A minibinder against a DinB-like protein

The surface this binder covers, on a DinB-like domain-containing protein from Bacillaceae, consists of helical faces and the loops beside them. The helices mix aliphatic and aromatic side chains with charged ones, while the loops offer backbone groups for hydrogen bonding. The binder has 64 residues, arranged as two helices and a C-terminal tail.

Target sequence: MNIKELLLNQFRACHYRDTWFVSLNTALEGLSSEQASCKSKDSTNSILEIVNHLYFYNQLELNRFKGIANNVNVSDNKVTFSDLQKTSWTILVEQIFKTMTDWENVIESSDEAHLKKCSENLTYINLHNAYHIGQILYIRKSRGIWDGSGGINYTF

Starting binder: SKAHRKAKIKSLDEIDVLREAYLAALQKHGLDTDDPEVKAAFAKFDKKQEEFLAEFGGDPIGDN

Predicted structure:
């Protein structure tokens, strides 16, 4: 397996391919705007806030990888989770999935030398994605809004 | 359709630009949602969100 195939497998696993953990597609499936916006009494982030955070950093890092300037300078990580962003749940889900598709296309079209140079950062992006997907699933399970029909078959 | 999908992606990109402008204004003014510049940026962003939902809100989620 070359580094391109390895990275593509990581981005696909986070996006739509259920592996040892559910993908983002499976983790978000069936969530209403109300369910996504709900916060627990423990002052934890809502699922919507976590997806805002994922979208912010995935789009920021995608632009950096492509050499595109970012005009937003957010010095406080809490703002990336904040519902002050006021993005509709429907639009946010469309945006994060578009960004994940763009990641796959960009990795596919990149040369091996560029991928090797960026491989550490790309790996951290995928680990960050997997971390927050797990957080989303935990929240769904703890609220009884996860039915387990999401399609993970642990017999590979 | 290909044309429908292309129009949706363009609209999402426009929303993202307006969202970034809103967040930049919000940060510039210390998260003050009552600031006139913040309000103006939010109005443009929110209007574009409403237009997207009216045109594309019925599409299957994840169809990119």

All structures and binding effects here are model predictions, so experiments might show something different. Mutations are always in the binder, and each variant is compared with the parent sequence, the best design up to that point.

The first variant has arginine in place of Gln49 and tyrosine in place of Asp63. Gln49, on helix 2, hydrogen-bonds to the target backbone at Lys86 and Ser88 and lies against Thr87 and Ile91; Asp63, in the tail, grazes target Glu94. Computed binding goes down sharply, and no reliable complex emerges. Arginine may be too long for glutamine's backbone bonds, though the tail mutation could contribute.

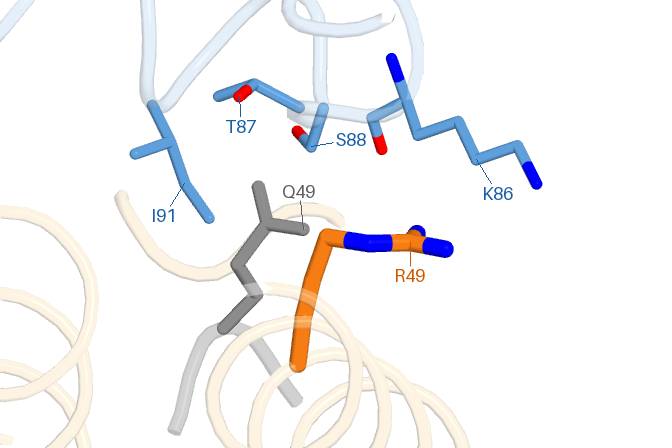
Arginine (orange) in place of binder Gln49 (gray), with target Lys86, Thr87, Ser88 and Ile91 (blue). These views use one predicted model apiece and draw its polar contacts as dashes; the discussion ignores those that don't recur across predictions.

Next come tyrosine in place of Ile15, on helix 1, and tryptophan in place of both Gln49 and Leu53. All three original residues touch target Ile91, and Leu53 also meets its neighbour Thr90. Predicted binding is far weaker. The binder cannot be placed with confidence, plausibly because so much aromatic bulk overcrowds one patch.

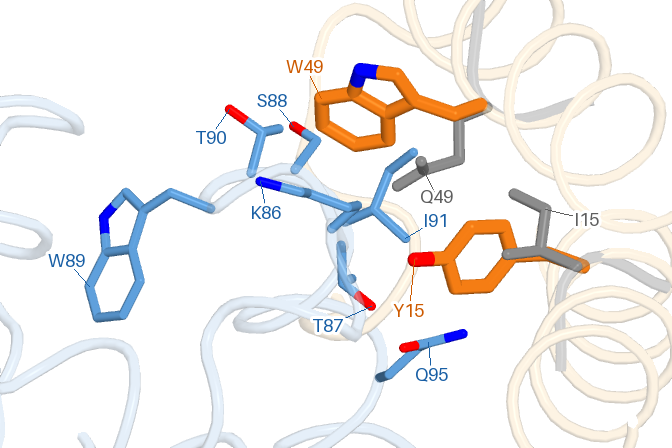
Tryptophan in place of Gln49 and tyrosine in place of Ile15, overlaid on the parent pose near target Lys86 to Ile91 and Gln95.

Tyrosine in place of Phe45 adds a hydroxyl to a helix 2 ring resting on target Lys86 and Thr87. Computed binding is essentially unchanged, and the parent sequence stays. The tyrosine hydrogen-bonds to target Thr87 and the Gln85 backbone, which perhaps only repays the cost of taking the hydroxyl out of water.

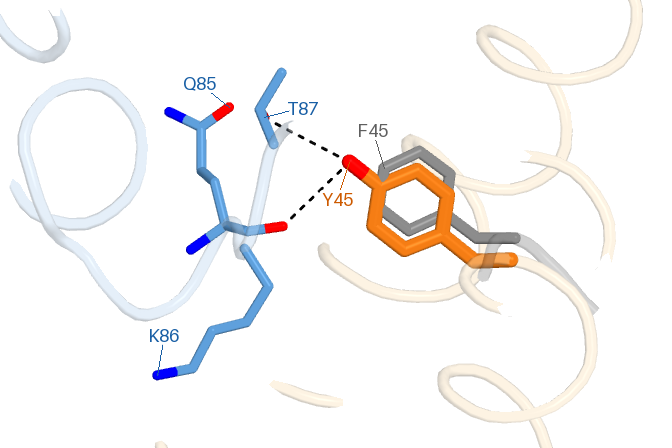
Tyrosine in place of Phe45, with target Gln85, Lys86 and Thr87.

Another variant has asparagine in place of Asp16, tyrosine in place of Arg19 and phenylalanine in place of Asn64. On helix 1, Asp16 hydrogen-bonds to target Tyr55, while Arg19 leans on that ring and bonds to target Gln85 and Thr87. The terminal Asn64 only brushes the target helix around Phe97. Predicted binding is stronger, and this becomes the parent sequence. Asn16 keeps its hydrogen bond, Tyr19 bonds to target Asn52 and Gln85, and Phe64 settles against target Glu94, Phe97 and Lys98. Binder Leu23 and Leu31 also pick up target Phe56 and Leu84, respectively. Broader nonpolar contact probably helps, but no single mutation can take the credit.

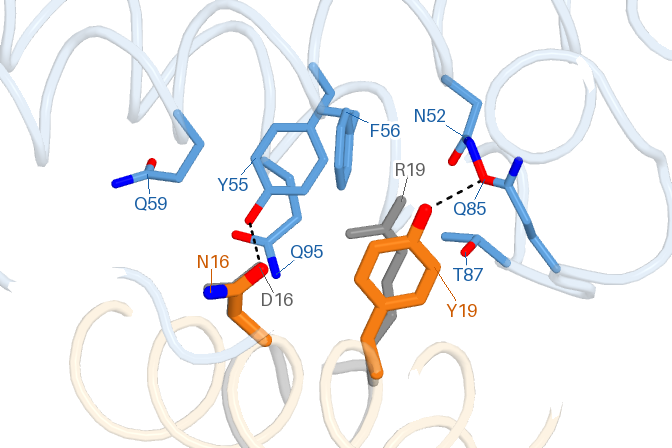
Tyrosine in place of Arg19 and asparagine in place of Asp16, with target Asn52, Tyr55, Gln85 and Thr87.

Tyrosine in place of Lys8 changes a helix 1 residue that forms a salt bridge with target Glu94. The variant is far inferior by the score and has no dependable binding mode. Loss of the charge pair is the likely cause.

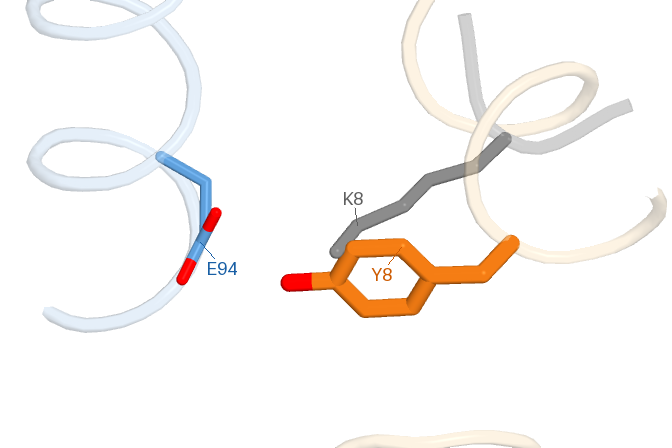
Tyrosine in place of Lys8, with target Glu94.

In the tail, isoleucine in place of Pro60 alters a residue that scarcely reaches target Glu94. Predicted binding holds about level, and the mutation is not kept. Isoleucine is just as peripheral, which may explain the indifference, although binder Tyr19 gains contact with target Tyr55.

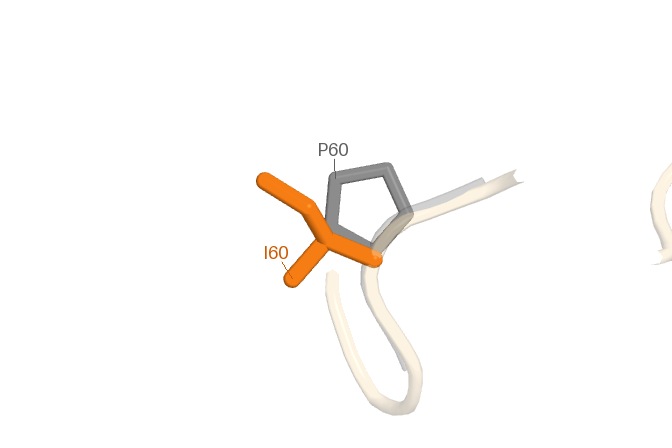
Isoleucine in place of Pro60, with no target residue near enough to draw.

Valine in place of Leu12 shortens a helix 1 residue that sits against target Glu94, Gln95 and Lys98 and bonds to that glutamine through its own backbone. Computed binding drops steeply, leaving the binder's position uncertain. Valine probably cannot span the patch, and its beta branch is less suited to a helix.

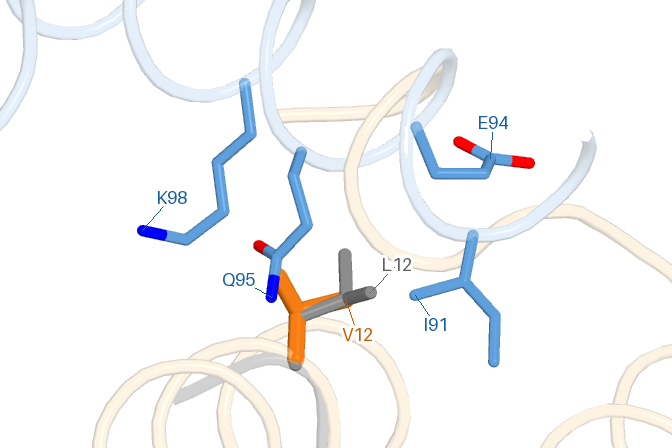
Valine in place of Leu12, overlaid on the parent pose with target Ile91, Glu94, Gln95 and Lys98.

Methionine in place of Ser11 comes with histidine in place of Asn16 and asparagine in place of Asp63. Only Asn16 has a steady partner, target Tyr55. Predicted binding is much weaker, with no convincing complex. Histidine may fit poorly beside that tyrosine, but its effect cannot be separated from the others.

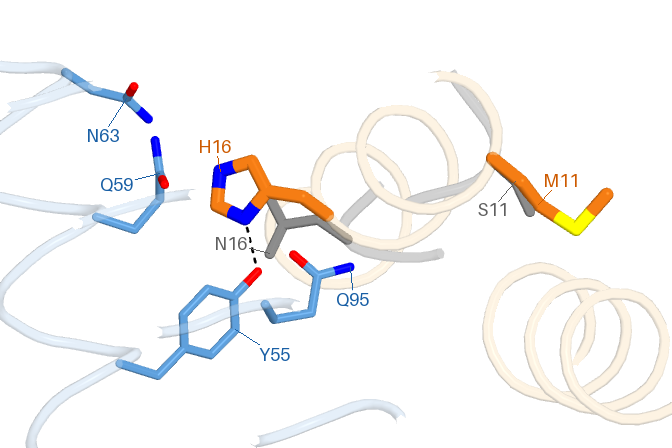
Histidine in place of Asn16 and methionine in place of Ser11, with target Tyr55, Gln59, Asn63 and Gln95.

Along helix 1, the next variant puts histidine in place of Lys8, phenylalanine in place of Tyr22 and tryptophan in place of Leu26. Lys8 pairs with target Glu94, Tyr22 touches target Gln85 and bonds to the Leu84 backbone, and Leu26 skims that same leucine. By the score it is far inferior, and its docking is unresolved. Losing both the charge and the hydroxyl could account for this, as could tryptophan's bulk.

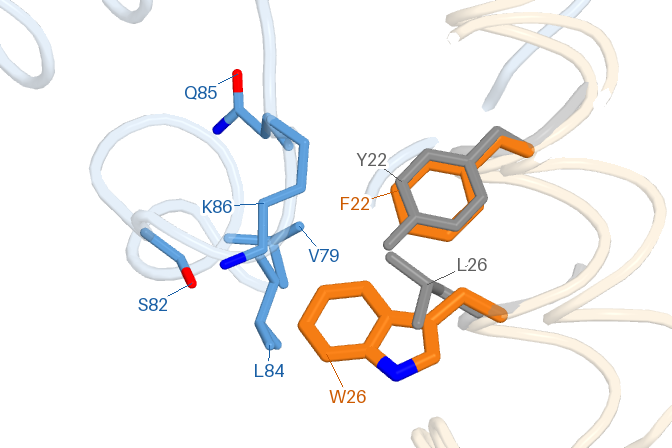
Tryptophan in place of Leu26 and phenylalanine in place of Tyr22, overlaid on the parent pose with target Val79, Leu84, Gln85 and Lys86.

Glutamine in place of Ile9 and arginine in place of Phe52 alter both helices. Ile9 lies along target Lys98, and Phe52 covers target Ile91 and Glu94. Computed binding falls a long way, and no trustworthy arrangement is found. Polar replacements presumably make poor partners for the hydrocarbon parts of these target side chains.

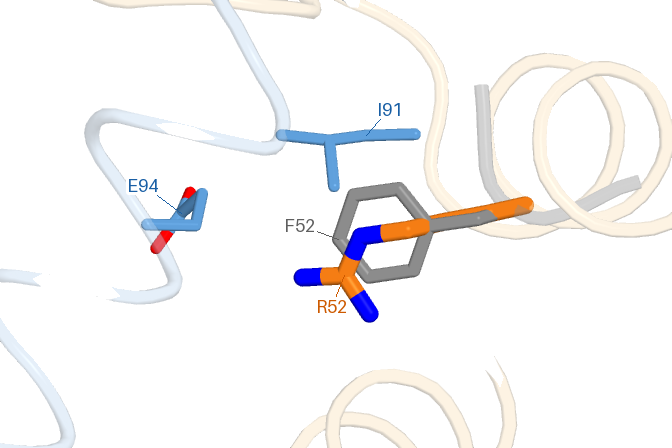
Arginine in place of Phe52, overlaid on the parent pose with target Ile91 and Glu94.

Asparagine in place of Lys8 makes the partner of target Glu94 short and neutral. Predicted binding is far weaker, without a well-defined complex. Since a small amide fares like the large tyrosine, lysine's charge and reach seem to be what matter.

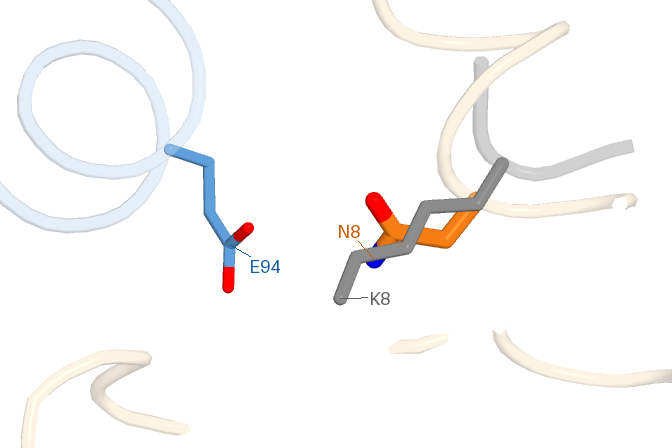
Asparagine in place of Lys8, with target Glu94.

The tail then receives lysine in place of Gly58 and proline in place of Ile61. Gly58 has no lasting contact, whereas Ile61 touches target Val93, Glu94 and Phe97. Computed binding goes up, and both mutations are carried forward. Lys58 finds no steady partner and Pro61 retains only target Phe97, so the contacts do not explain the gain. A stiffer tail is one possibility.

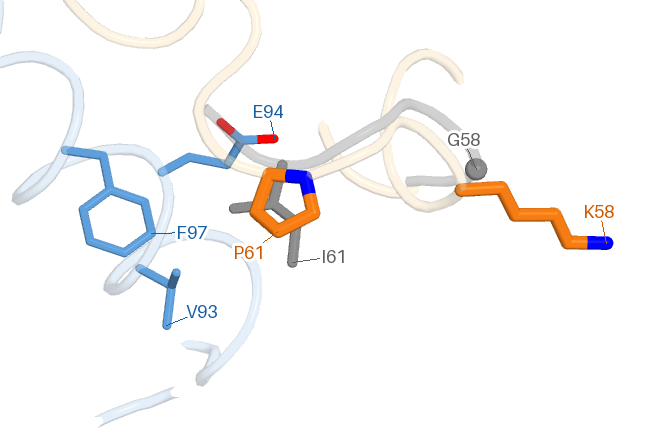
Proline in place of Ile61 and lysine in place of Gly58, with target Val93, Glu94 and Phe97.

Leucine in place of Phe42 trims a helix 2 side chain lying against target Lys86. This variant is superior by the score and becomes the parent sequence. Leu42 keeps the contact, and binder Tyr22 now meets the same lysine, suggesting that the smaller residue lets its neighbours close in.

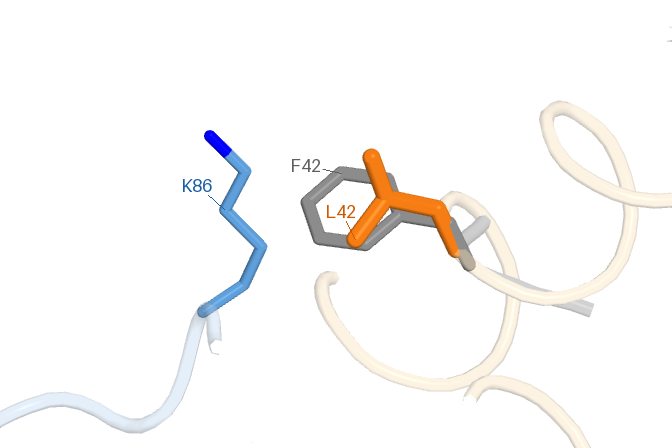
Leucine in place of Phe42, with target Lys86.

Threonine in place of Leu12 is paired with tyrosine in place of Gly62. Leu12 still spans target Glu94, Gln95 and Lys98, and the Gly62 backbone bonds to that glutamate. Predicted binding weakens greatly, and the binder has no assured placement. Threonine is short and beta-branched like valine, which casts suspicion on position 12 without isolating it.

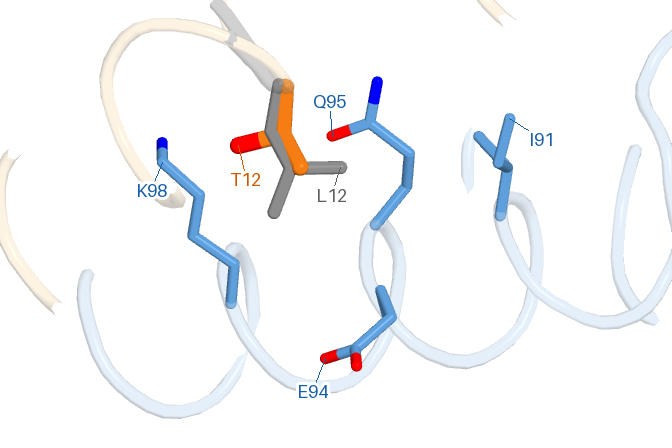
Threonine in place of Leu12, overlaid on the parent pose with target Ile91, Glu94, Gln95 and Lys98.

Aspartate in place of Asn16 and asparagine in place of Phe64 restore two starting residues. Asn16 bonds to target Tyr55, and Phe64 rests on target Phe97 and Lys98. Computed binding goes down heavily. Asp16 keeps the hydrogen bond, but Asn64 makes only glancing contact and binder Leu12 loses target Gln95. The missing ring is an attractive explanation, though the added charge may also count.

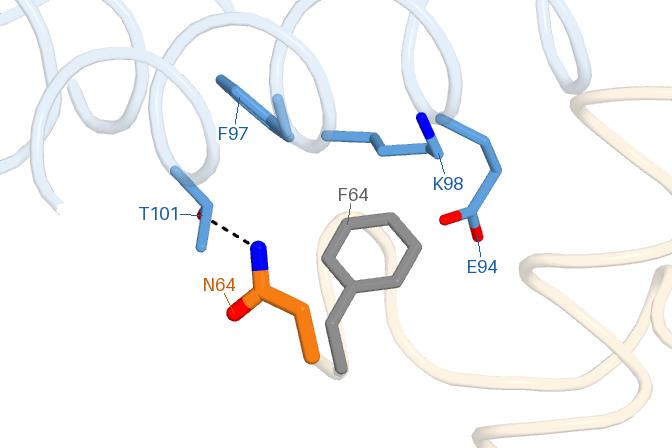
Asparagine in place of Phe64, with target Glu94, Phe97, Lys98 and Thr101.

Another variant combines methionine in place of Glu20, glutamine in place of Gly57 and tyrosine in place of Gly62. Glu20, on helix 1, bonds to target Asn71 and touches Val72; in the tail, Gly57 grazes target Thr90 and Gly62 bonds to target Glu94. The result is inferior by the score. Met20 meets target Phe56 and Val72 but lacks the hydrogen bond, and Gln57 has no stable partner. Tyr62 keeps the backbone bond and covers target Phe97, Lys98 and Thr101, while binder Phe64 trades target Lys98 for His15. The two tail rings may be competing for one patch.

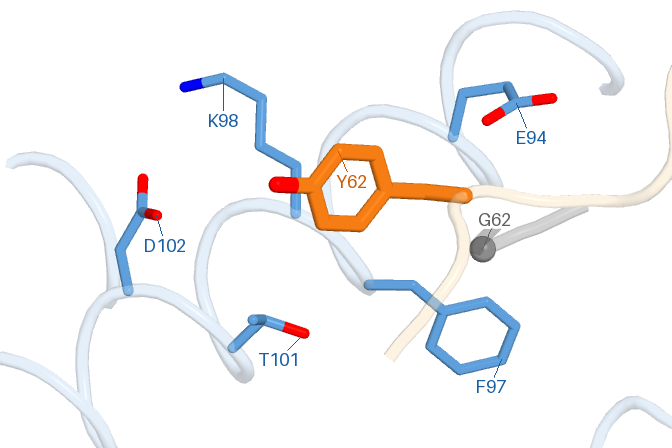
Tyrosine in place of Gly62, with target Glu94, Phe97, Lys98 and Thr101.

Phenylalanine in place of Tyr22 comes with glutamate in place of Leu31 and leucine in place of Phe52. Tyr22 bonds to the backbone of target Leu84, which Leu31 touches from the loop between the binder's helices, and Phe52 covers target Ile91 and Glu94. Predicted binding is much weaker. Phe22 touches target Leu84 without the bond, Glu31 shifts to target Val74, Ser75 and Lys78, and Leu52 reaches only target Ile91. Helix 1 contacts rearrange too, with Ile15 leaving target Ile91, so the whole binder may be seated less well.

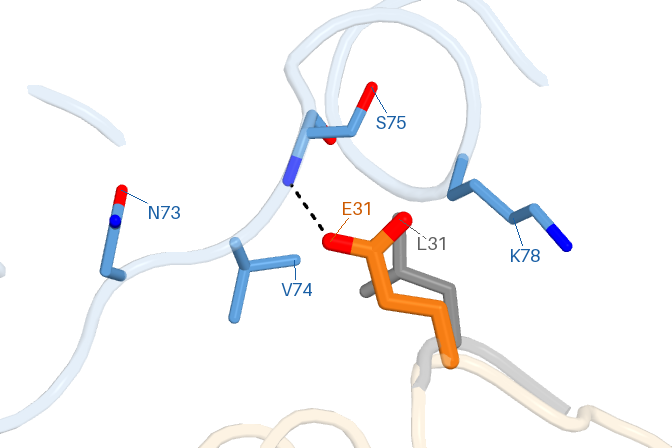
Glutamate in place of Leu31, with the parent overlaid on the variant's pose near target Asn73, Val74, Ser75 and Lys78.

The best design overall is thus the variant that introduced Leu42, which also carries Asn16, Tyr19, Lys58, Pro61 and Phe64. Its predicted binding is far stronger than that of the starting binder, and its interface is modelled with confidence.

Final binder: SKAHRKAKIKSLDEINVLYEAYLAALQKHGLDTDDPEVKAALAKFDKKQEEFLAEFGKDPPGDF

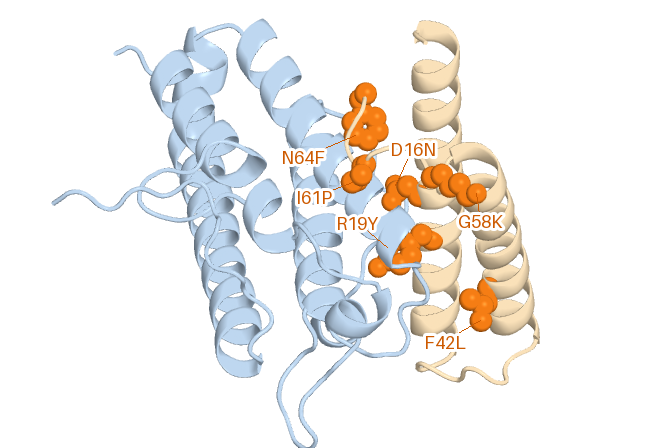
The final complex, with the target pale blue, the binder pale orange and side chains that differ from the start as orange spheres.

The predictions favor a binder that meets the target helix around Glu94 with both charge and nonpolar packing. The clearest evidence is for lysine at binder position 8 and the full length of leucine at 12. Combined mutations suggest keeping Ile9 against target Lys98, and Ile15, Phe52 and Leu53 around target Ile91. The preferred tail brings Pro61 and Phe64 onto target Phe97 and retains Gly62.

Elsewhere the favored design uses well-placed hydrogen bonds: binder Asn16 and Tyr19 to target Tyr55 and Asn52, and binder Glu20, Tyr22 and Gln49 to the target's loops, although none is tested alone. Beside target Lys86, leucine is preferred to phenylalanine at binder position 42. The predictions argue against a neutral residue at 8 and a short, beta-branched one at 12, and more tentatively against polar replacements in the hydrophobic contacts or extra aromatic bulk around target Ile91.